Interviewer: The target is a high-potential iron-sulfur protein from Pseudomonadota, or possibly one domain of it: MPRRRQFLQAIPVVIATGFAMTASVTSTSAQAAVLDEQDPQAVKLGYKADTTKVDAQKFPKHKPSQTCANCQLYQGDSTSATGGCVLFGSKEVAAKGWCTAWEQG

The starting binder is an antibody Fv: VH: QVQLVQSGAEVKKPGASVKVSCKAFGYEFLGVLKHWVRQAPGQGLEWVGWIHPELFPTNYAQKFQGRVTMTRDTSISTAYMELSRLRSDDTAVYYCARHDGKGLRIGIWGQGTMVTVSS VL: DIQMTQSPSSVSASVGDRVTIACRASESIKKRLNWYQQRPGKAPQLLIYAAKKKYSGVPSRFSGSGSGTDFTLTINSLQPEDFATYYCQQAGMKPKTFGGGTKLEIK

Predicted complex (target, then binder):
């Protein structure tokens, strides 16, 4: 890292332009972190990545037809497996998921 | 035809609190998230926070943490924002807003409530 | 917090002109960007959501583009009612943040 003073032209073997033996770390990826069901806010809202796994005794409003994909708060495309949700910030929720904040979108 | 109607203008002294209301009208009795956004005179828009009226999850911008409280009364379809320990730089128009359909469409806005903080 | 940088801060233009307004996010927000129009004394009005989707009733002369960190609002053939302030907003991540605004003035 600190030795890249001559980084004006891509000459060396490894880091900025691909170098031997050392794995190039591509730090520029737009990482879509996926919401973990064990995340404290996910637990608080009863989030499941699969709506069919929701405990209907704990969440009597739940119906299997309710998913993140048809929720008012969902921000993903209709074809994506995951997408954004207003409640969870940068982490994406499963399109087939559910939480107790579900409202018909 | 969901509409949001806010309470009237307020004039407050530094150190006081203000509570702004946002009443929902239309066929959707229980709204989803209510956002609060403010705008100081001649300045840009600043997000204050949101509340989910049914579940009471709240999220406040760090700048307002500890001074803002968002609540609601479902019996009258009204959301509230209370800002305490007011300063002159809290002078602004305060808007409530909600989603119109899926989660990026924040398309329904109240008319705004002017809050003036002056000694 | 995601910083939203709008440019220019103001622009002077004539009726019939084409205007382009830029918005840059400090990190990728994918397509989770909204554009608002605000006329003096009025609440903001949603124009574009999800970077490029027009909200209901928005004239065809408005278009949005971009994804990731760089976004553009374009107004083709300016009309007198288009002289207003325009704000971008990242709408997906906490806290929601707005750009500083672009004031579009009549020349």
């Amino acid at each position: 890292m600190p030795r890249r003073r001559q980084f004006l032209q891509a000459i060396p073997v490894v880091i900025a332009t691909g170098f031997a033996m050392t794995a190039s770390v591509t730090s520029t990826s737009a990482q879509a972190a996926v919401l973990d069901e064990q995340d404290p806010q996910a637990v608080k809202l009863g989030y499941k990545a699969d709506t069919t796994k929701v405990d209907a005794q704990k969440f009597p409003k739940h119906k299997p037809s309710q998913t993140c994909a048809n929720c008012q708060l969902y921000q993903g495309d209709s074809t994506s497996a995951t997408g954004g949700c207003v409640l969870f910030g940068s982490k994406e929720v499963a399109a087939k998921g559910w939480c107790t904040a579900w409202e018909q979108g | 035809q969901v509409q949001l109607v806010q309470s009237g203008a307020e004039v407050k002294k530094p150190g006081a609190s203000v509570k702004v209301s946002c009443k929902a009208f239309g066929y959707e009795f229980l709204g989803v998230l209510k956002h609060w956004v403010r705008q100081a005179p001649g300045q840009g828009l600043e997000w204050v926070g949101w509340i989910h009226p049914e579940l009471f999850p709240t999220n406040y911008a760090q700048k307002f943490q500890g001074r803002v409280t968002m609540t609601r009364d479902t019996s009258i379809s009204t959301a509230y924002m209370e800002l305490s320990r007011l300063r002159s730089d809290d002078t602004a128009v305060y808007y409530c807003a909600r989603h119109d359909g899926k989660g990026l469409r924040i398309g329904i806005w109240g008319q705004g409530t002017m809050v003036t903080v002056s000694s | 917090d995601i910083q939203m940088t709008q440019s220019p801060s103001s622009v002077s233009a004539s009726v019939g002109d084409r205007v382009t307004i830029a918005c840059r996010a400090s990190e990728s927000i994918k397509k989770r960007l909204n554009w608002y129009q605000q006329r003096p004394g009025k609440a903001p009005q949603l124009l574009i959501y999800a970077a490029k989707k027009k909200y209901s009733g928005v004239p065809s002369r408005f278009s949005g583009s971009g994804s990731g960190t760089d976004f553009t609002l374009t107004i083709n053939s300016l009309q007198p009612e288009d002289f207003a302030t325009y704000y971008c907003q990242q709408a997906g991540m906490k806290p929601k943040t707005f750009g500083g605004g672009t004031k579009l003035e009549i020349k």

What is the site like?

Designer: It is mostly loops, mixing hydrophobic side chains, such as target L73, V86 and L87, with polar ones, such as target Q72 and Q75. A helix contributes target Q41, K44 and L45. Binder residues are called heavy or light and numbered sequentially along each chain, not by an antibody scheme. All structures and binding effects here come from computation, not measurement.

Interviewer: Does the heavy K102V + light M93L variant bind more tightly than the start?

Designer: No, it is predicted to bind less tightly. Originally, heavy K102 hydrogen-bonds to the backbone of target A69, and light M93 rests against target S90. The variant cannot be placed reliably, so what replaces those contacts is unknown. The start remains the incumbent, the design that each new variant builds on and is compared with.

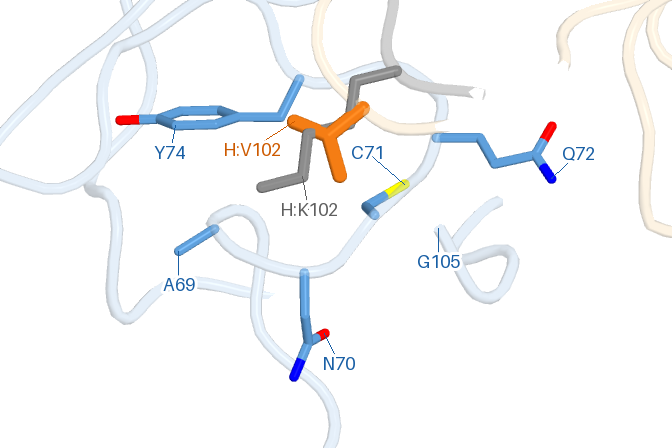
Heavy K102V, with the old side chain gray, the new one orange, and target A69, N70, C71, Q72, Y74 and G105 blue. Each close-up shows one of several predicted models, with close polar atoms joined by dashes; the text counts only contacts that most of the models share.

Interviewer: Can you tell me whether heavy P57I improves or worsens binding?

Designer: It improves predicted binding and is carried forward. The proline has no consistent contact, whereas isoleucine grazes target L45. The binder also shifts, bringing light M93 against target G84. Removing proline's backbone constraint may matter as much as the small hydrophobic contact.

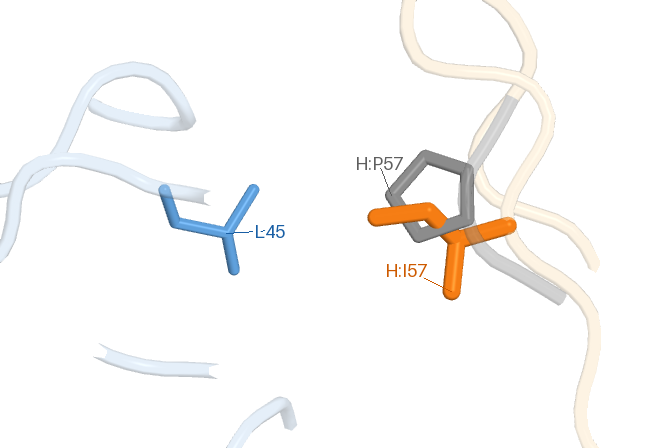
Heavy P57I beside target L45.

Interviewer: Does the antibody bind better with heavy W50E + light R32H?

Designer: No, worse in the prediction. Heavy W50 lies against target L87, while glutamate finds no lasting partner. Light 32 trades a salt bridge to target E92 for contact with target Q75. The binder moves, and heavy G103 loses its backbone hydrogen bond to target Y74. A charge plausibly suits the leucine patch poorly, though neither change is isolated.

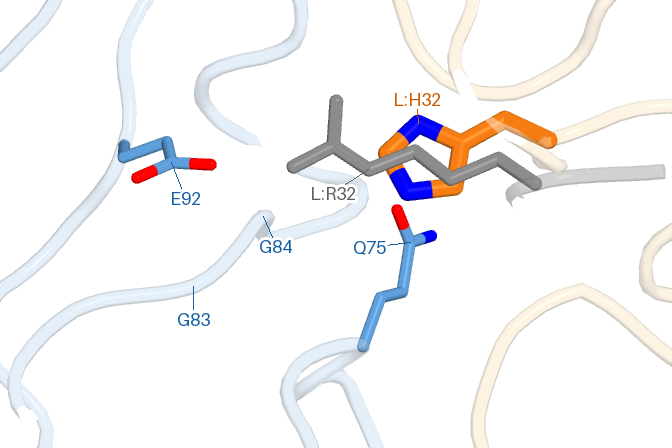
Light R32H with target Q75, G83, G84 and E92.

Interviewer: Does the heavy L104K + light R32Q variant bind more tightly than the incumbent?

Designer: No, less tightly, as modelled. Heavy 104 goes from brushing target Q75 to hydrogen-bonding with the backbone of target Q75 and G76. Light Q32 also bonds to that Q75 backbone, replacing the salt bridge to target E92. The binder shifts, however, and heavy G103 loses its bond to target Y74. New hydrogen bonds need not bring a net gain.

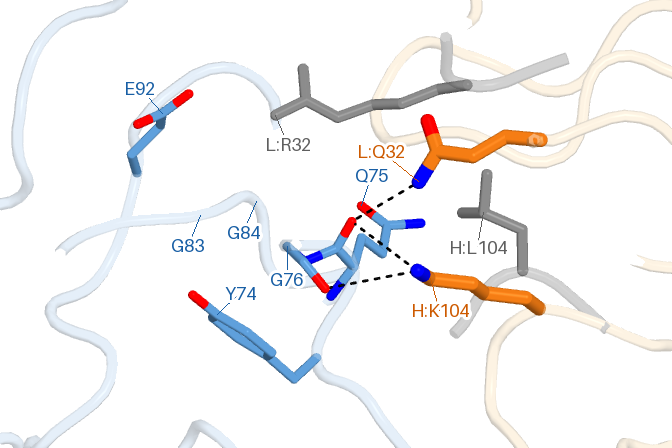
Heavy L104K + light R32Q with target Y74, Q75, G76 and E92.

Interviewer: Does heavy L55F + light R32K improve or worsen binding?

Designer: It improves computed binding, and both changes stay. At heavy 55, phenylalanine keeps leucine's contacts with target L45 and A101 and adds T100, while heavy H99 meets target L73. Light K32 only skims target Q75, and the salt bridges from light 30 and 32 to target E92 disappear, as does heavy G103's bond to target Y74. The ring's broader coverage may outweigh those losses.

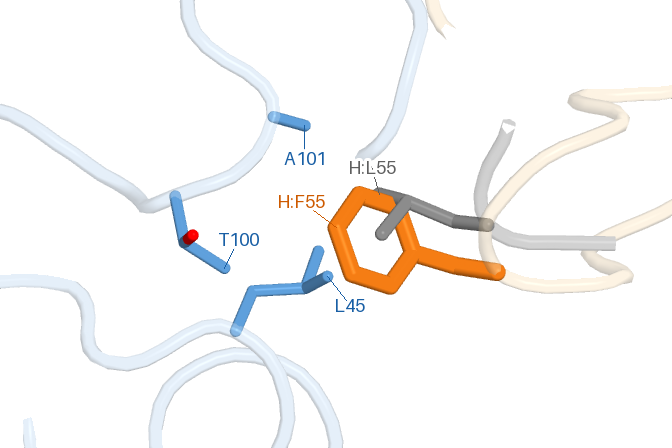
Heavy L55F with target L45, T100 and A101.

Interviewer: Is binding better with heavy W50I + light K94L?

Designer: No, it is predicted to be far worse. Heavy W50 spans target V86 and L87, but isoleucine reaches only V86. Light 94, previously without a stable partner, makes faint contact with target Q75 and V86. The binder repositions, separating heavy H99 from target L73 and breaking light A91's bond to target Q75. This patch may need a broad ring at heavy 50.

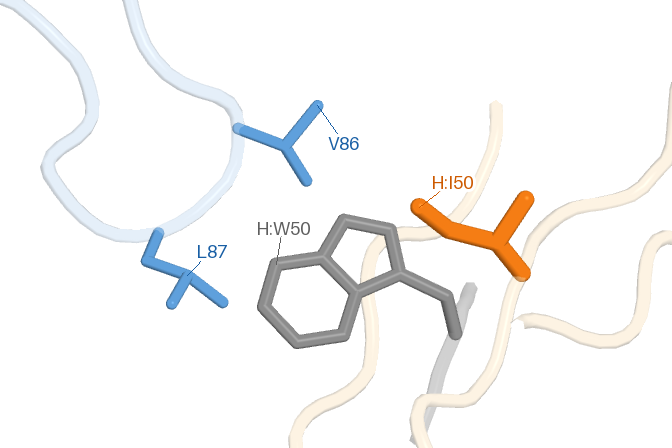
Heavy W50I with target V86 and L87.

Interviewer: Does the heavy F55T + heavy K102L variant hold the target more tightly?

Designer: No, far less tightly, by the prediction. In the incumbent, heavy F55 covers target L45, T100 and A101, while heavy K102 bonds to the backbone of target A69 and Q72. Threonine offers less hydrophobic surface, and leucine's side chain cannot donate a hydrogen bond. Either could matter, but the variant's placement is too uncertain to tell.

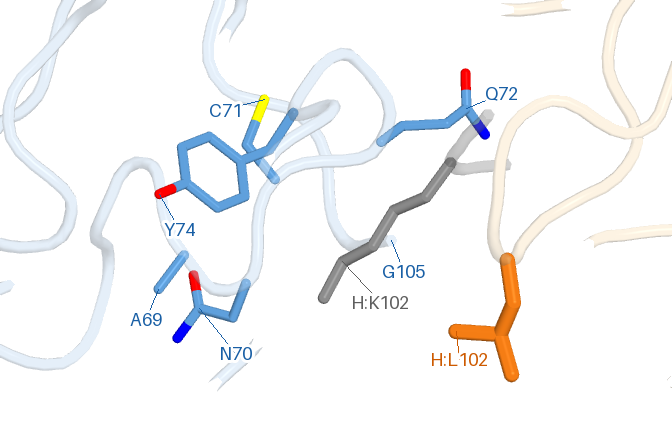
Heavy K102L, laid onto the earlier design's pose, with target A69, N70, Q72 and Y74.

Interviewer: Does heavy G101A + light K32T help or hurt?

Designer: It hurts modelled binding. Heavy 101 goes from grazing target Q72 to resting against Q72 and G105, while light 32 loses its faint touch on target Q75. Neighbouring heavy K102 loses hold of target A69 and N70, and heavy H99 leaves target L73. The added methyl group may disturb the loop's fit.

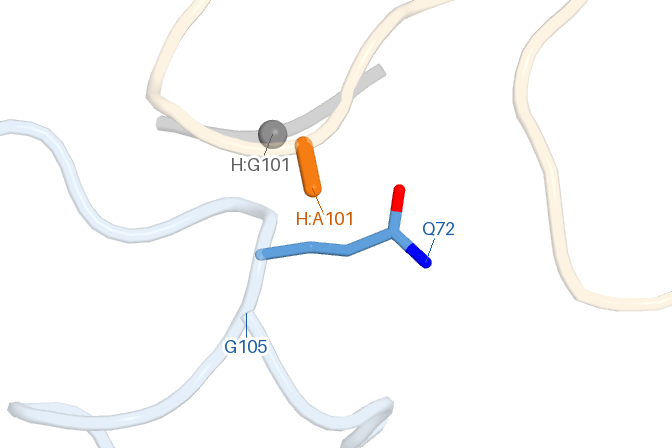
Heavy G101A with target Q72 and G105.

Interviewer: Does the antibody bind better with heavy L33G + heavy F55I?

Designer: No, it is expected to bind far worse. Glycine removes the side chain touching target L73 and V86, and isoleucine replaces the ring over target L45, T100 and A101. Lost hydrophobic coverage is a plausible cause, though no dependable arrangement emerges to show the new contacts.

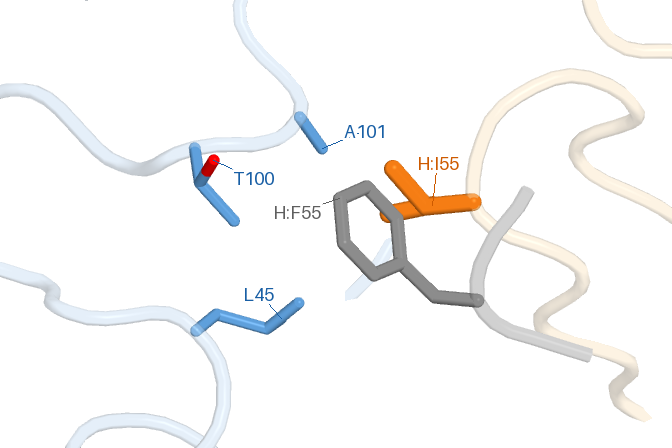
Heavy F55I with target L45, T100 and A101.

Interviewer: Does the heavy W50Y + heavy F56D variant bind more tightly than the incumbent?

Designer: Yes, more tightly in the prediction, so it takes over. Tyrosine preserves the contacts with target V86 and L87 and adds a hydrogen bond to the V86 backbone. Heavy H99 and G103 gain bonds to the backbone of target Q72 and Y74, respectively. Heavy 56 has no persistent contact before or after, but heavy E54 no longer sits near the like-charged target E103. A ring with a hydroxyl seems well suited here, although either change could contribute.

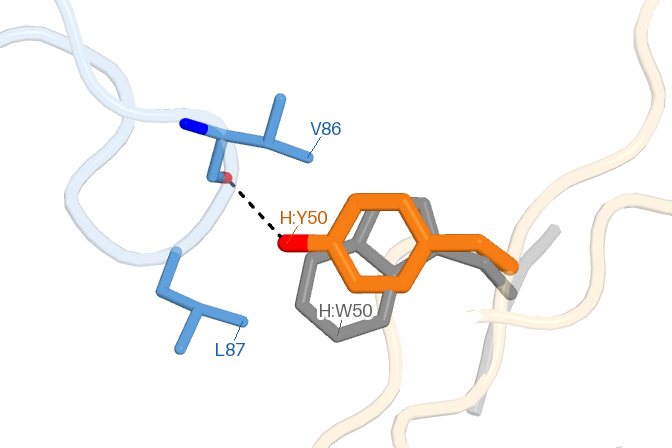
Heavy W50Y with target V86 and L87.

Interviewer: Can you tell me whether heavy G31K + heavy V32Y improves or worsens binding?

Designer: It improves predicted binding, and both join the incumbent. Marginal contacts become fuller ones: heavy K31 against target E103, and heavy Y32 against target Q72. Heavy L33 also reaches target L87, though heavy H99 loses some contact with target Q72. The larger side chains probably fill spare space, and lysine may complement glutamate's charge, although no salt bridge appears.

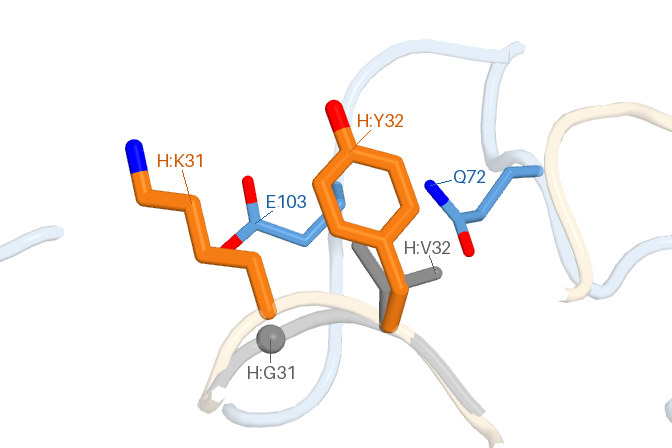
Heavy G31K + heavy V32Y with target Q72 and E103, the old binder laid onto the new pose.

Interviewer: Is binding better with light A91L + light G92Q?

Designer: No, about the same as computed, so the incumbent stays. Both positions give up backbone hydrogen bonds to target Q75, leaving light L91 brushing that residue and light Q92 skimming target G89 and S90. As the binder shifts, heavy K31 and G103 gain bonds to target Q72, while heavy H99 loses its bond there and heavy K102 its bond to target A69. The exchanges may roughly cancel.

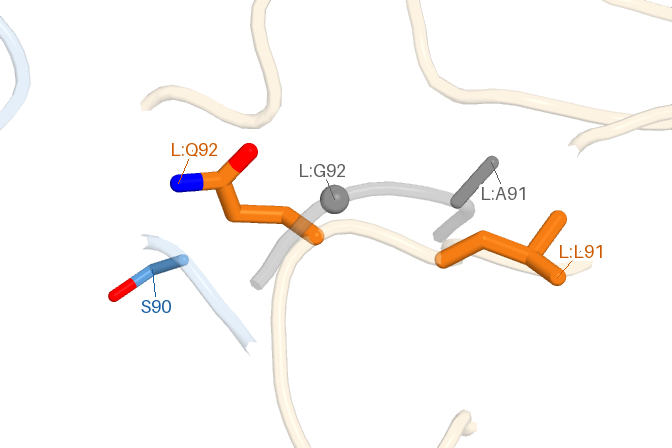
Light A91L + light G92Q with target S90, the old binder laid onto the new pose.

Interviewer: Does the heavy I57F + light G92Y variant bind more tightly?

Designer: No, less tightly, as modelled. Heavy 57 keeps target Q41 but swaps target L45 for L87, which heavy H52 no longer contacts. Light 92 exchanges its backbone bond to target Q75 for scattered glancing contacts. The bulkier residues seem to displace useful interactions.

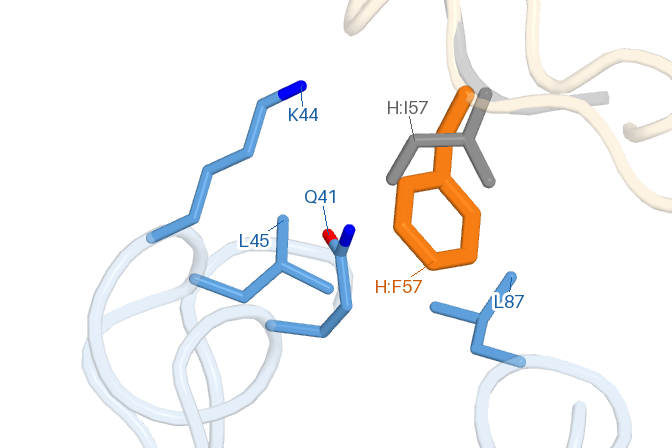
Heavy I57F with target Q41, K44, L45 and L87.

Interviewer: Does heavy I57Y + light K32T improve or worsen binding?

Designer: It worsens expected binding. Tyrosine, like phenylalanine, retains target Q41 but loses L45. Light K32 bonds to the backbone of target Q75 in the incumbent, whereas the shorter threonine scarcely reaches that residue. Isoleucine's branched shape may fit the helix better than a ring, though each ring comes with another change.

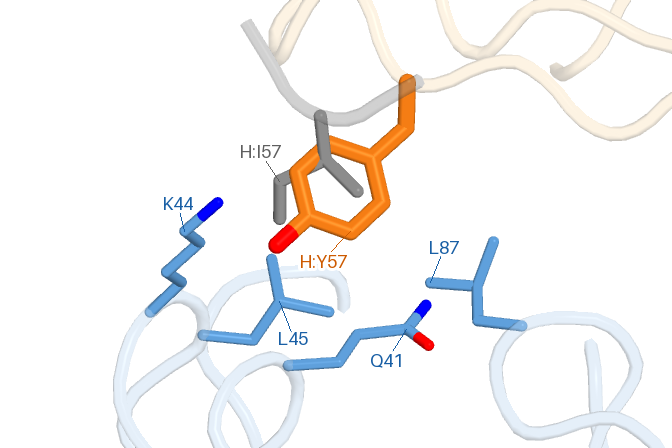
Heavy I57Y with target Q41, K44, L45 and L87.

Interviewer: Does the antibody bind better with heavy Y32L + heavy L33Y?

Designer: No, far worse in the prediction. Heavy 32 retains only a slight touch on target Q72, and heavy 33 keeps target L73 but trades L87 for V86. Heavy Y50 also loses target L87, and heavy H99 loses its bond to target Q72 and its contact with L73. Moving the ring along one position may crowd this cluster.

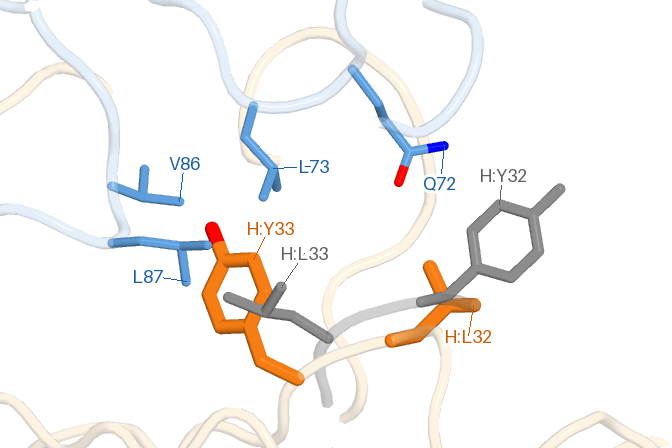
Heavy Y32L + heavy L33Y with target Q72, L73, V86 and L87.

Interviewer: Does the heavy G101Y + light G92F variant bind more tightly than the incumbent?

Designer: No, it is predicted to bind far less tightly. Heavy Y101 merely grazes target Q72, as glycine does, and light F92 forfeits the backbone bond to target Q75. Heavy L33 and Y50 lose target L87, and heavy H99 loses its bond to target Q72. Glycine may permit a close approach that these rings hinder.

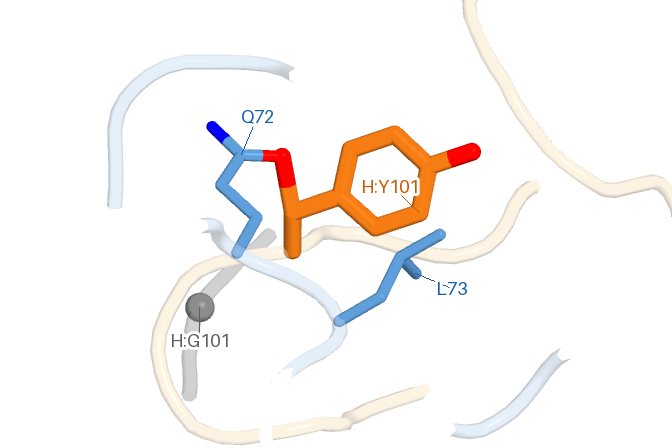
Heavy G101Y with target Q72 and L73.

Interviewer: Which design is best overall?

Designer: The one carrying heavy G31K + V32Y + W50Y + L55F + F56D + P57I and light R32K. It is predicted to bind far better than the start, with a confidently modelled interface. Its sequence is: VH: QVQLVQSGAEVKKPGASVKVSCKAFGYEFLKYLKHWVRQAPGQGLEWVGYIHPEFDITNYAQKFQGRVTMTRDTSISTAYMELSRLRSDDTAVYYCARHDGKGLRIGIWGQGTMVTVSS VL: DIQMTQSPSSVSASVGDRVTIACRASESIKKKLNWYQQRPGKAPQLLIYAAKKKYSGVPSRFSGSGSGTDFTLTINSLQPEDFATYYCQQAGMKPKTFGGGTKLEIK

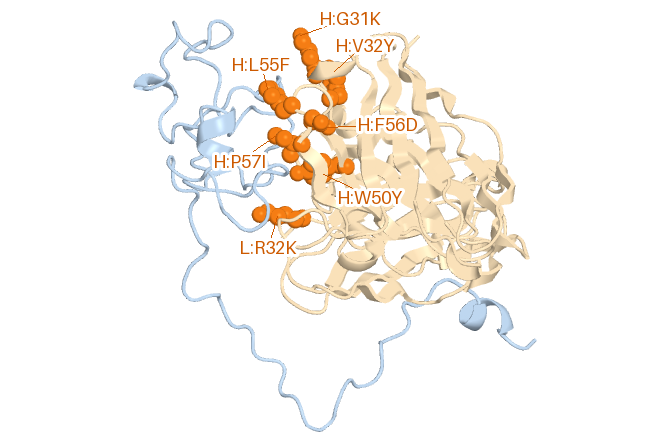
The whole final complex, with the target pale blue, the binder pale orange, and side chains that differ from the start as orange spheres.

Interviewer: What does this target want from a binder?

Designer: The predictions favor hydrophobic coverage combined with hydrogen bonds to the target's loop backbone. Around target L73, V86 and L87, that means leucine at heavy 33 and a ring at heavy 50, preferably tyrosine, supported by heavy H52 and H99. Target L45, T100 and A101 suit phenylalanine at heavy 55, with isoleucine at heavy 57 against the helix. Lysine at heavy 31 and tyrosine at heavy 32 cover target E103 and Q72.

On the polar side, they favor keeping heavy H99, K102 and G103 bonded to the backbone of target A69, Q72 and Y74. Light K32 and the small light A91 and G92 hold target Q75, light K30 pairs with target D77, and light M93 lies against the loop around target S90.

Variants fare worse when they remove the ring at heavy 50 or 55, put a ring at heavy 57 or light 92, enlarge heavy G101, make heavy 102 hydrophobic, or greatly resize heavy L33. Only heavy P57I appears alone, so the other preferences are inferences from paired changes.